Researcher: The binder covers a stretch of beta strands on the target, together with nearby loops and part of a helix. That target is a ferrous iron transporter FeoA-like domain-containing protein from Bacillota, possibly one domain of it, and the binder is an antibody Fv.

Target sequence: MPLSMCQIGSTVILKDFMLSPELINRLYCLGMIKGAFIKVISVEYNGPMTIELLGSKIALGYDIISNIQVVTSKYHS

Starting binder: VH: QVQLVQSGAEVKKPGASVKVSCKAFGYTLDLYVIHWVRQAPGQGLEWVGWIVNVEDITNYAQKFQGRVTMTRDTSISTAYMELSRLRSDDTAVYYCARVASSTQASDIWGQGTMVTVSS VL: DIQMTQSPSSVSASVGDRVTIACRASESVNKLLNWYQQRPGKAPQLLIYAASNLQSGVPSRFSGSGSGTDFTLTINSLQPEDFATYYCQQFFSEEWTFGGGTKLEIK

Folding the sequences together gives this model.
Amino acid sequence: MPLSMCQIGSTVILKDFMLSPELINRLYCLGMIKGAFIKVISVEYNGPMTIELLGSKIALGYDIISNIQVVTSKYHS
Amino acid sequence: QVQLVQSGAEVKKPGASVKVSCKAFGYTLDLYVIHWVRQAPGQGLEWVGWIVNVEDITNYAQKFQGRVTMTRDTSISTAYMELSRLRSDDTAVYYCARVASSTQASDIWGQGTMVTVSS
Amino acid sequence: DIQMTQSPSSVSASVGDRVTIACRASESVNKLLNWYQQRPGKAPQLLIYAASNLQSGVPSRFSGSGSGTDFTLTINSLQPEDFATYYCQQFFSEEWTFGGGTKLEIK
């Protein structure tokens, strides 16, 4: 499921990217690796999202978050 | 609060397969990654791969591609690692470990499963 | 893939000593590096995550530093329970490779 569709307060695991290799490498430098945990802090409708990763907050544009696939827990709201 | 308990030691012949289990006990509502690490006698740690605890999403070390399969049974909070076409140099202790969301690091480890491959 | 080289492969030290263990990556791993301690016959235990963050319950005599390719684990005032093997692990690439380990022995 795309990161852009995740609810505020959810924690998800990064699964895959549908982005250029250049952009993926920059995201890796922030700690956004496959298997990384991402907490959704805030999101604007069809707009940017703020996530928490390794204790730091990162703002990501819609074009990025709509092209990141994540795994969600069945038992988290 | 999560505790990982692994299946018992196994003795196998070359060419066989082994399937090691890793059962999580305690509070398991959290999403986490189980990674598998092996250690040959007297040697260092070697990363085998990881699997997500709620889906069959995996990532394997290239060395094990085509020989390793990681699966899970969410209903019993158990992850599995199966290694096929065993060789004598696969003799090792196999550990499972949980990757914690807060640290991105393995904070809880299973006790290890000794797999011995001998003729 | 990213190779992790630890040095020294072993070190002898006395209780009360300061010990520094190095880990070098073949390519930058930013700060995405963890340190583990393994006592004989035991599973590894997490000491340091993300290069420099002390895991809960780990004594403050342990510290980590570094970024990019060069990392160190420091143990101040070595204690008897610190005689173990220490491993670094990077998680920057798709393969989460370990260093070869550093065995810390009593002198």

Modeller: Every structure and binding effect we discuss is inferred by computation, not observed in an experiment. HC and LC mark the binder's heavy and light chains, and numbering runs sequentially along each chain. Each design is compared with the reference, the best one so far.

Researcher: If HC D30V, L31I and E55W are made together, would you call the result a stronger or weaker binder?

Modeller: Weaker, by prediction. In the reference, HC L31 in CDR-H1 nestles against target V12, I13, V71 and T72, a largely nonpolar strand patch. HC E55 in CDR-H2 also meets target V71, while HC D30 only grazes target H76. The variant cannot be placed reliably on the target, so no single swap takes the blame.

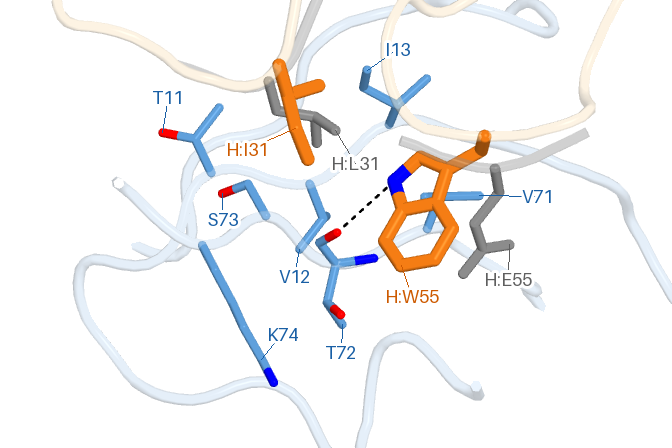
HC L31I and E55W near target V12, I13, V71 and T72, with old side chains gray, new ones orange and target residues blue. The close-ups each come from a single predicted structure, whose polar contacts are dashed; the text counts only contacts that most of the models share.

Researcher: Tell me plainly whether combining HC Y32Q, V52L and S101F helps or harms binding.

Modeller: It harms predicted binding. Beforehand, HC V52 in CDR-H2 rests on target I13, HC S101 in CDR-H3 rests on target F37, and HC Y32 brushes both. Leucine and phenylalanine might crowd these strand residues, but the variant's position is too uncertain to tell.

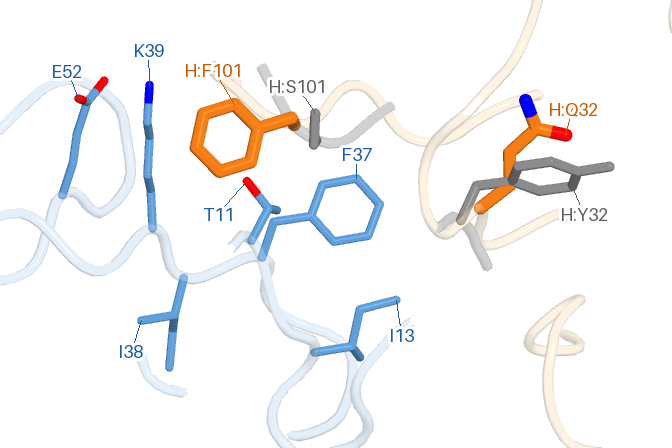
HC S101F and Y32Q beside target I13 and F37.

Researcher: After HC V99L, does the binder hold the target more or less avidly?

Modeller: More avidly, the prediction suggests, and this becomes the reference. This CDR-H3 residue lies against target F37 before and after. Leucine's longer reach may fit the aromatic ring more snugly, though it gains no new partner.

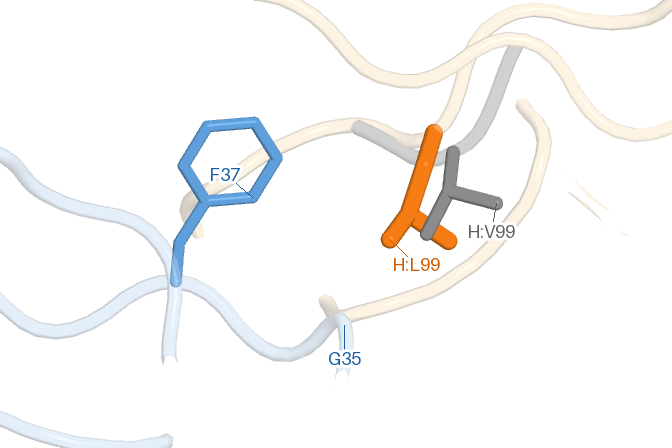
HC V99L beside target G35 and F37.

Researcher: Is binding impaired by HC V33I with LC N30F and W96Y?

Modeller: No, it's predicted to be preserved, and the reference stays. HC I33 in CDR-H1 keeps target I13 and F37 and adds G35. LC F30 in CDR-L1 sits against target C29, which the asparagine only skims. However, LC Y96 in CDR-L3 loosens the contact with target I33, LC F92 loses target C29, and LC E94 loses its packing against target K34. The gains and losses may cancel.

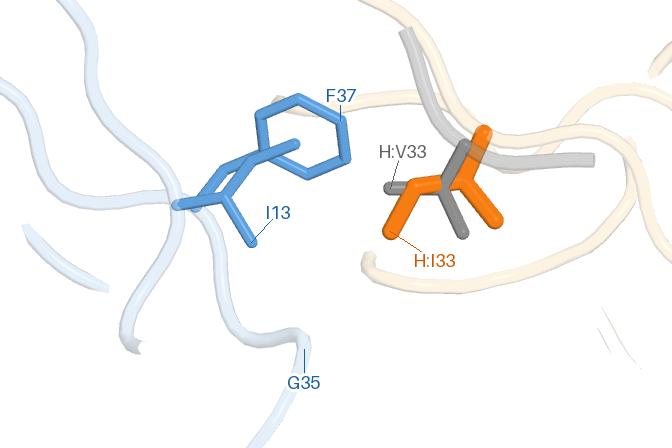
HC V33I among target I13, G35 and F37.

Researcher: What's the effect of HC L31F on binding?

Modeller: Negative, as modelled, so leucine stays. The ring keeps target V12, I13 and T72 and reaches F37 and S73, but gives up V71. Branched leucine probably fits this patch better than a flat ring does, even though the ring touches more of the target.

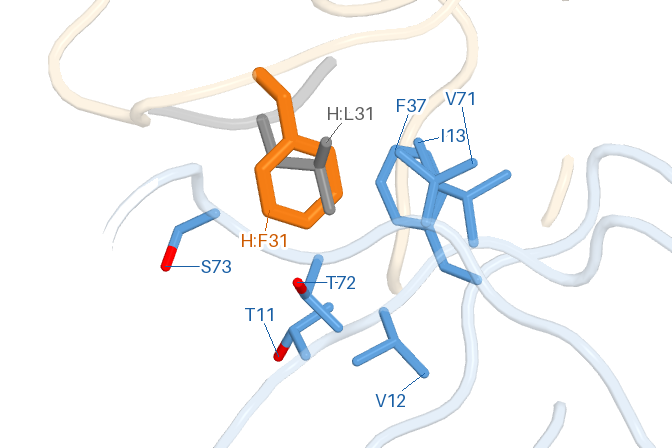
HC L31F near target V12, I13, F37, V71, T72 and S73.

Researcher: Would HC V54K make a stronger or weaker binder?

Modeller: Far weaker, by prediction. HC V54 in CDR-H2 makes only glancing contact with target V71, T72 and K74, yet with lysine no dependable binding arrangement emerges. A positive charge near target K74 could be repelled, or the swap could disturb the binder's loop.

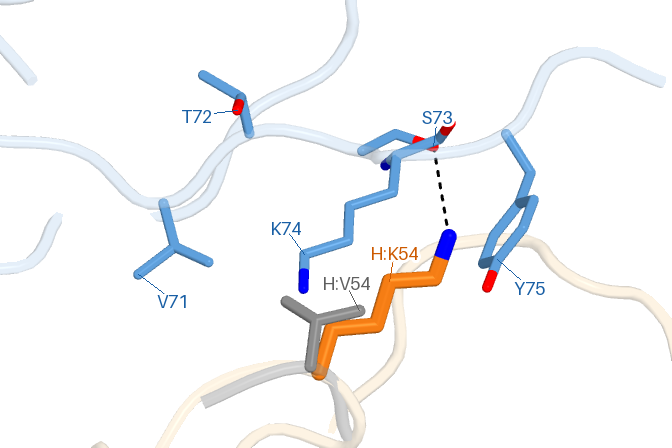
HC V54K near target V71, T72 and K74.

Researcher: Do HC L31F and A100L with LC N30L help or harm?

Modeller: They harm predicted binding badly, and the variant's placement is unclear. The phenylalanine is already unfavorable alone. In the reference, HC A100 just brushes target F37 and LC N30 just brushes target C29. Leucines there evidently offer no rescue, but their individual effects are unknown.

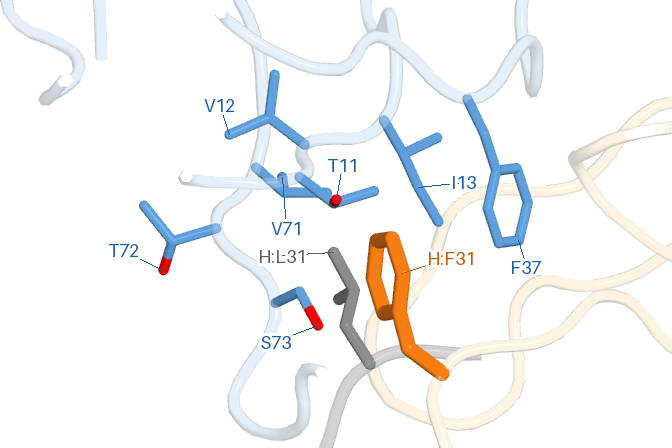
HC L31F beside target V12, I13, V71 and T72.

Researcher: After HC L31T with LC L32Q and F92Y, is binding more or less avid?

Modeller: Much less avid, as computed, with no trustworthy bound structure. Each swap makes a nonpolar contact residue more polar: HC L31 on the strand patch, LC L32 against target loop residue G31, and LC F92 against helix residues Y28 and C29 of the target. Burying polar groups without hydrogen-bond partners is costly, which may be the trouble here.

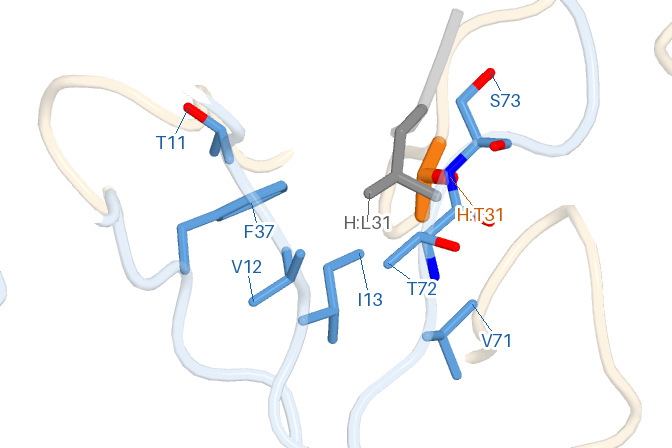
HC L31T near target V12, I13, V71 and T72.

Researcher: Is binding impaired by HC Q104F with LC L32S and F92I?

Modeller: Yes, severely in the prediction, and the complex is left uncertain. HC Q104 in CDR-H3 lies against target A36, F37 and L54 and hydrogen-bonds to the F37 backbone. A phenylalanine side chain cannot make that bond. The LC swaps also shrink the residues covering target G31, Y28 and C29, so either chain could be responsible.

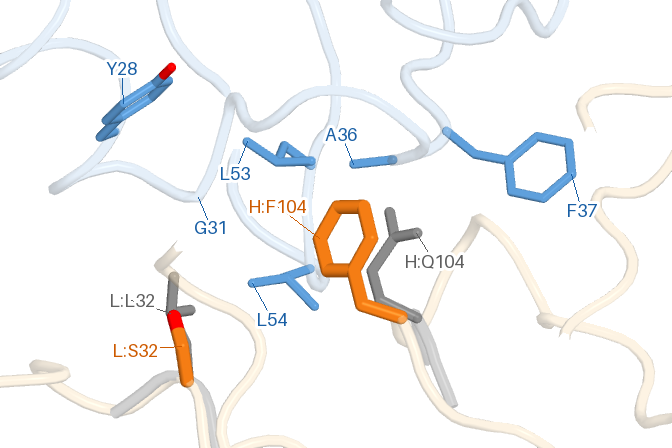
HC Q104F and LC L32S, laid onto the earlier design's pose, near target Y28, G31, A36, F37 and L54.

Researcher: What's the effect of HC V33I, I57F and S102D?

Modeller: Positive, by prediction, and all three enter the reference. HC I33 again adds target G35. In CDR-H2, HC F57 keeps target K15 and extends to K34 and V71, plausibly because a ring can lie along the hydrocarbon stems of lysines. HC E55 gains a salt bridge to target K15, while HC D102, like the serine, hardly reaches target L54. The gains seem to outweigh the packing lost between LC E94 and target K34 and between LC W96 and target I33, though no swap can be credited alone.

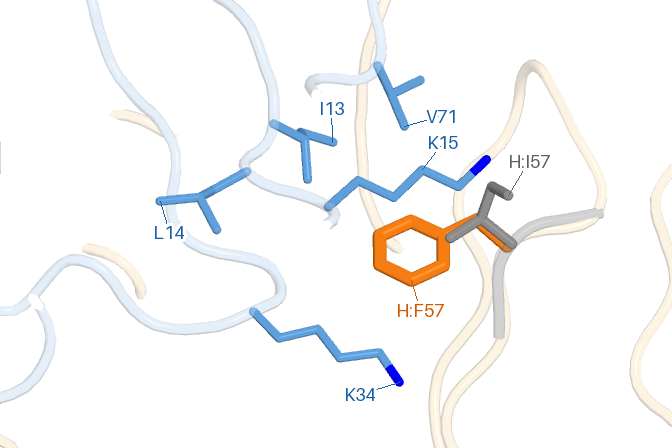
HC I57F among target K15, K34 and V71.

Researcher: With HC I33F, V54Q and S101W, would you call the binder stronger or weaker?

Modeller: Weaker, as modelled. HC W101 spreads from target F37 to T11, K39 and E52, HC F57 adds target I13 and L14, and LC W96 regains target I33. HC Q54 remains peripheral. But HC F33 loses target I13, which both valine and isoleucine reach. That loss may matter, although the contacts, mostly gains, don't readily explain the result.

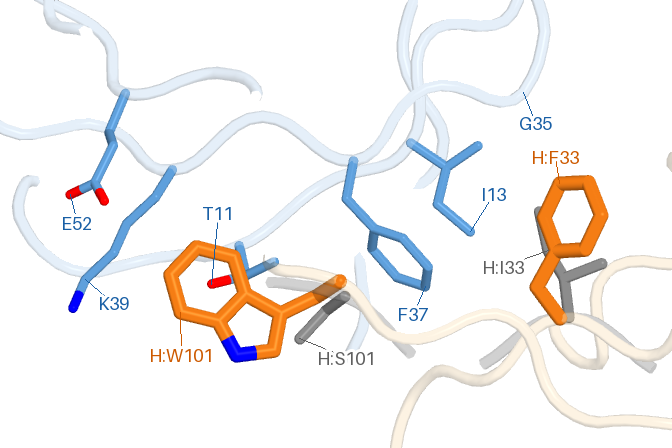
HC I33F and S101W near target T11, I13, F37, K39 and E52.

Researcher: Tell me plainly whether HC L99V with LC F92G and W96Y helps or harms.

Modeller: It helps predicted binding, and this is the new reference. LC G92 gives up the ring contact with target Y28, while LC E94 gains a hydrogen bond to that tyrosine and settles against target K34 again. LC F91 picks up target L54. Glycine may give CDR-L3 the room or flexibility to reseat. LC Y96, like the tryptophan it replaces, only skims target I33 and K34. Back at valine, HC 99 only grazes target F37, and HC Q104 loses target A36. Since leucine is favored when tried alone, the reversion may simply be carried along by the LC swaps.

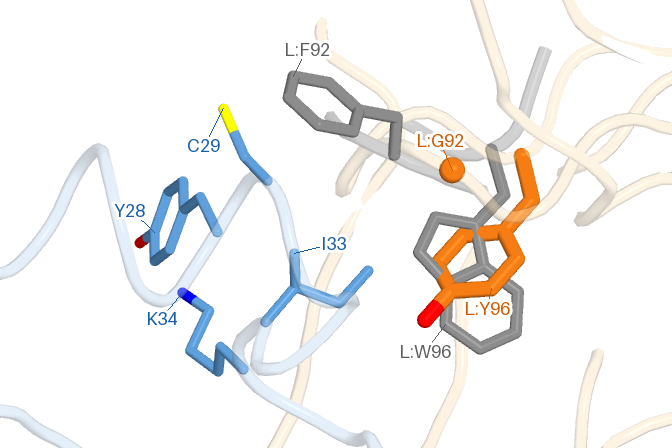
LC F92G and W96Y near target Y28, C29, I33 and K34.

Researcher: After HC W50N, does it bind more or less avidly?

Modeller: Less avidly, the prediction suggests. HC W50 in CDR-H2 covers target K34 and G35, whereas asparagine holds no consistent contact. Glycine leaves the target backbone exposed, which likely suits a broad ring. HC F57 also loses target V71. New contacts from HC V99 to target F37 and LC L32 to target G31 apparently don't compensate.

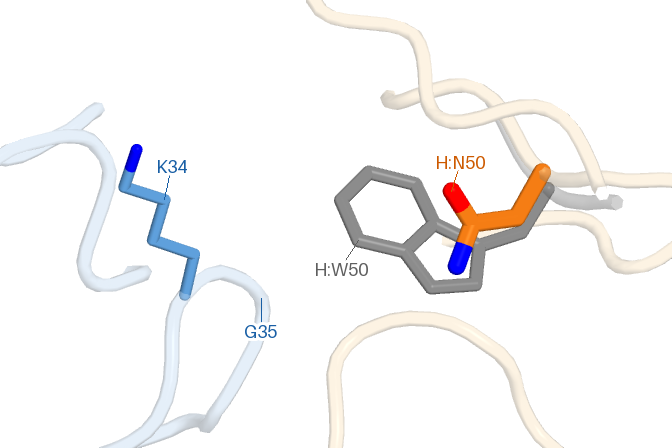
HC W50N beside target K34 and G35.

Researcher: Is binding impaired by HC V52T, E55N and F57M?

Modeller: Yes, greatly, as computed. HC T52 retains only a faint touch on target I13. Neutral HC N55 keeps target V71 but loses the salt bridge to K15, while HC M57 keeps the phenylalanine's partners. Elsewhere, HC T58 gains a backbone hydrogen bond to target K34, and HC V99 and Q104 regain target F37 and A36, respectively. The lost charge pair and looser nonpolar contact are plausible causes, but neither is isolated.

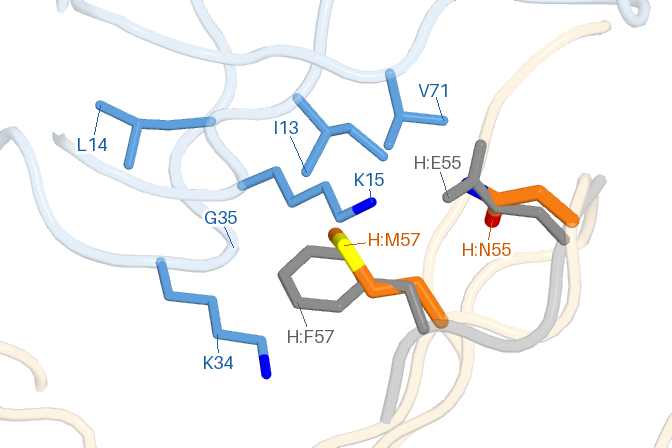
HC F57M and E55N near target K15, K34 and V71.

Researcher: What's the effect of LC E94D?

Modeller: Neutral, by prediction, so glutamate stays. Aspartate keeps the charge but is one carbon shorter, and the hydrogen bond to target Y28 and the packing against K34 fade to passing contacts. Those interactions may contribute little, or a nearby negative charge may suffice.

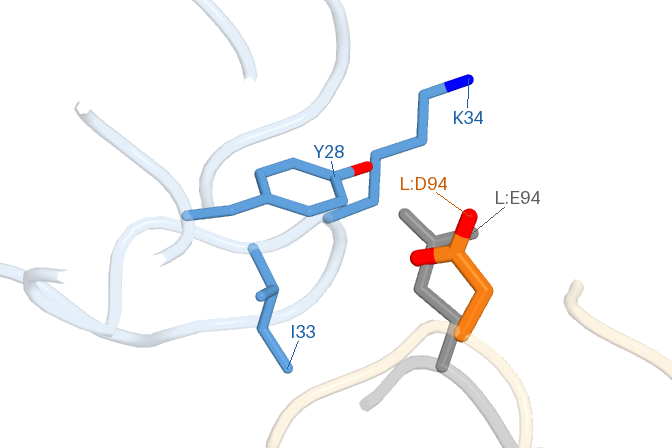
LC E94D near target Y28 and K34.

Researcher: If HC L31P, V52E and F57Y are made, is the binder stronger or weaker?

Modeller: Far weaker, as modelled. HC P31 keeps target I13 and T72 and adds S73, but loses V12 and V71. HC E52 leaves target I13 for V71. HC Y57 hydrogen-bonds to the backbone of target K15 but loses K34 and V71. HC L29, V54 and V99 gain contact with target Y75, V71 and F37, respectively, without rescuing the design. Proline may distort CDR-H1, and a charge against nonpolar surface is probably costly.

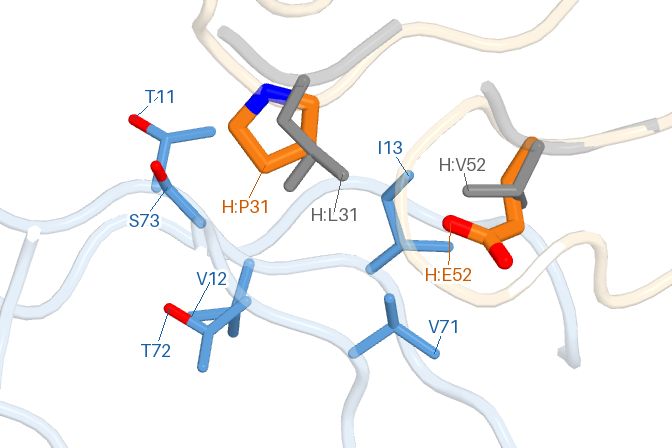
HC L31P and V52E near target V12, I13, V71 and T72.

Researcher: Which design comes out best overall?

Modeller: The one carrying HC V33I, I57F and S102D with LC F92G and W96Y, and the original valine at HC 99. It is predicted to bind far better than the start, and its interface is modelled with confidence.

Final binder: VH: QVQLVQSGAEVKKPGASVKVSCKAFGYTLDLYIIHWVRQAPGQGLEWVGWIVNVEDFTNYAQKFQGRVTMTRDTSISTAYMELSRLRSDDTAVYYCARVASDTQASDIWGQGTMVTVSS VL: DIQMTQSPSSVSASVGDRVTIACRASESVNKLLNWYQQRPGKAPQLLIYAASNLQSGVPSRFSGSGSGTDFTLTINSLQPEDFATYYCQQFGSEEYTFGGGTKLEIK

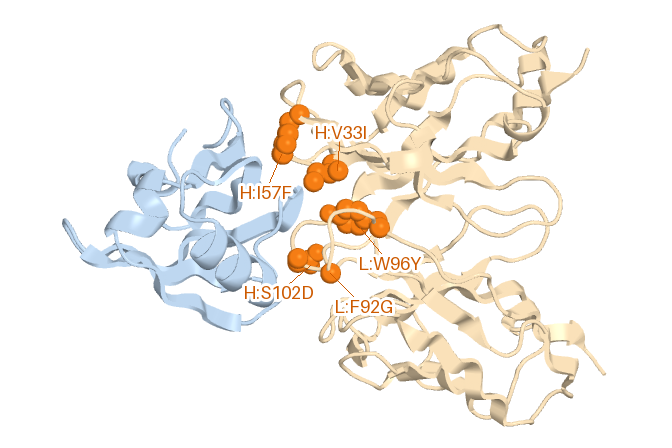
The whole final complex, with the target pale blue, the binder pale orange and side chains that differ from the start as orange spheres.

Researcher: So what does this target want from a binder?

Modeller: The predictions favor medium-sized aliphatic side chains over the target's nonpolar strands: HC L31 on V12, I13 and V71, HC I33 on I13, G35 and F37, and HC V52 on I13. They favor aromatic rings near the target's lysines, with HC W50 over K34 and G35 and HC F57 spanning K15, K34 and V71. The best design also pairs acidic HC E55 with target K15 and the amide of HC Q104 with the backbone of target F37. Of these choices, only HC L31 and W50 are supported by single swaps.

On the helix and loop side, the favored combination has glycine at LC 92, with LC F91 against target L54 and either acidic residue at LC 94. The predictions argue against lysine at HC 54, phenylalanine at HC 31 and trading the HC 50 ring for asparagine. More tentatively, they discourage polar replacements at HC 31 and 52, and adding bulk around target F37 merely to touch more surface.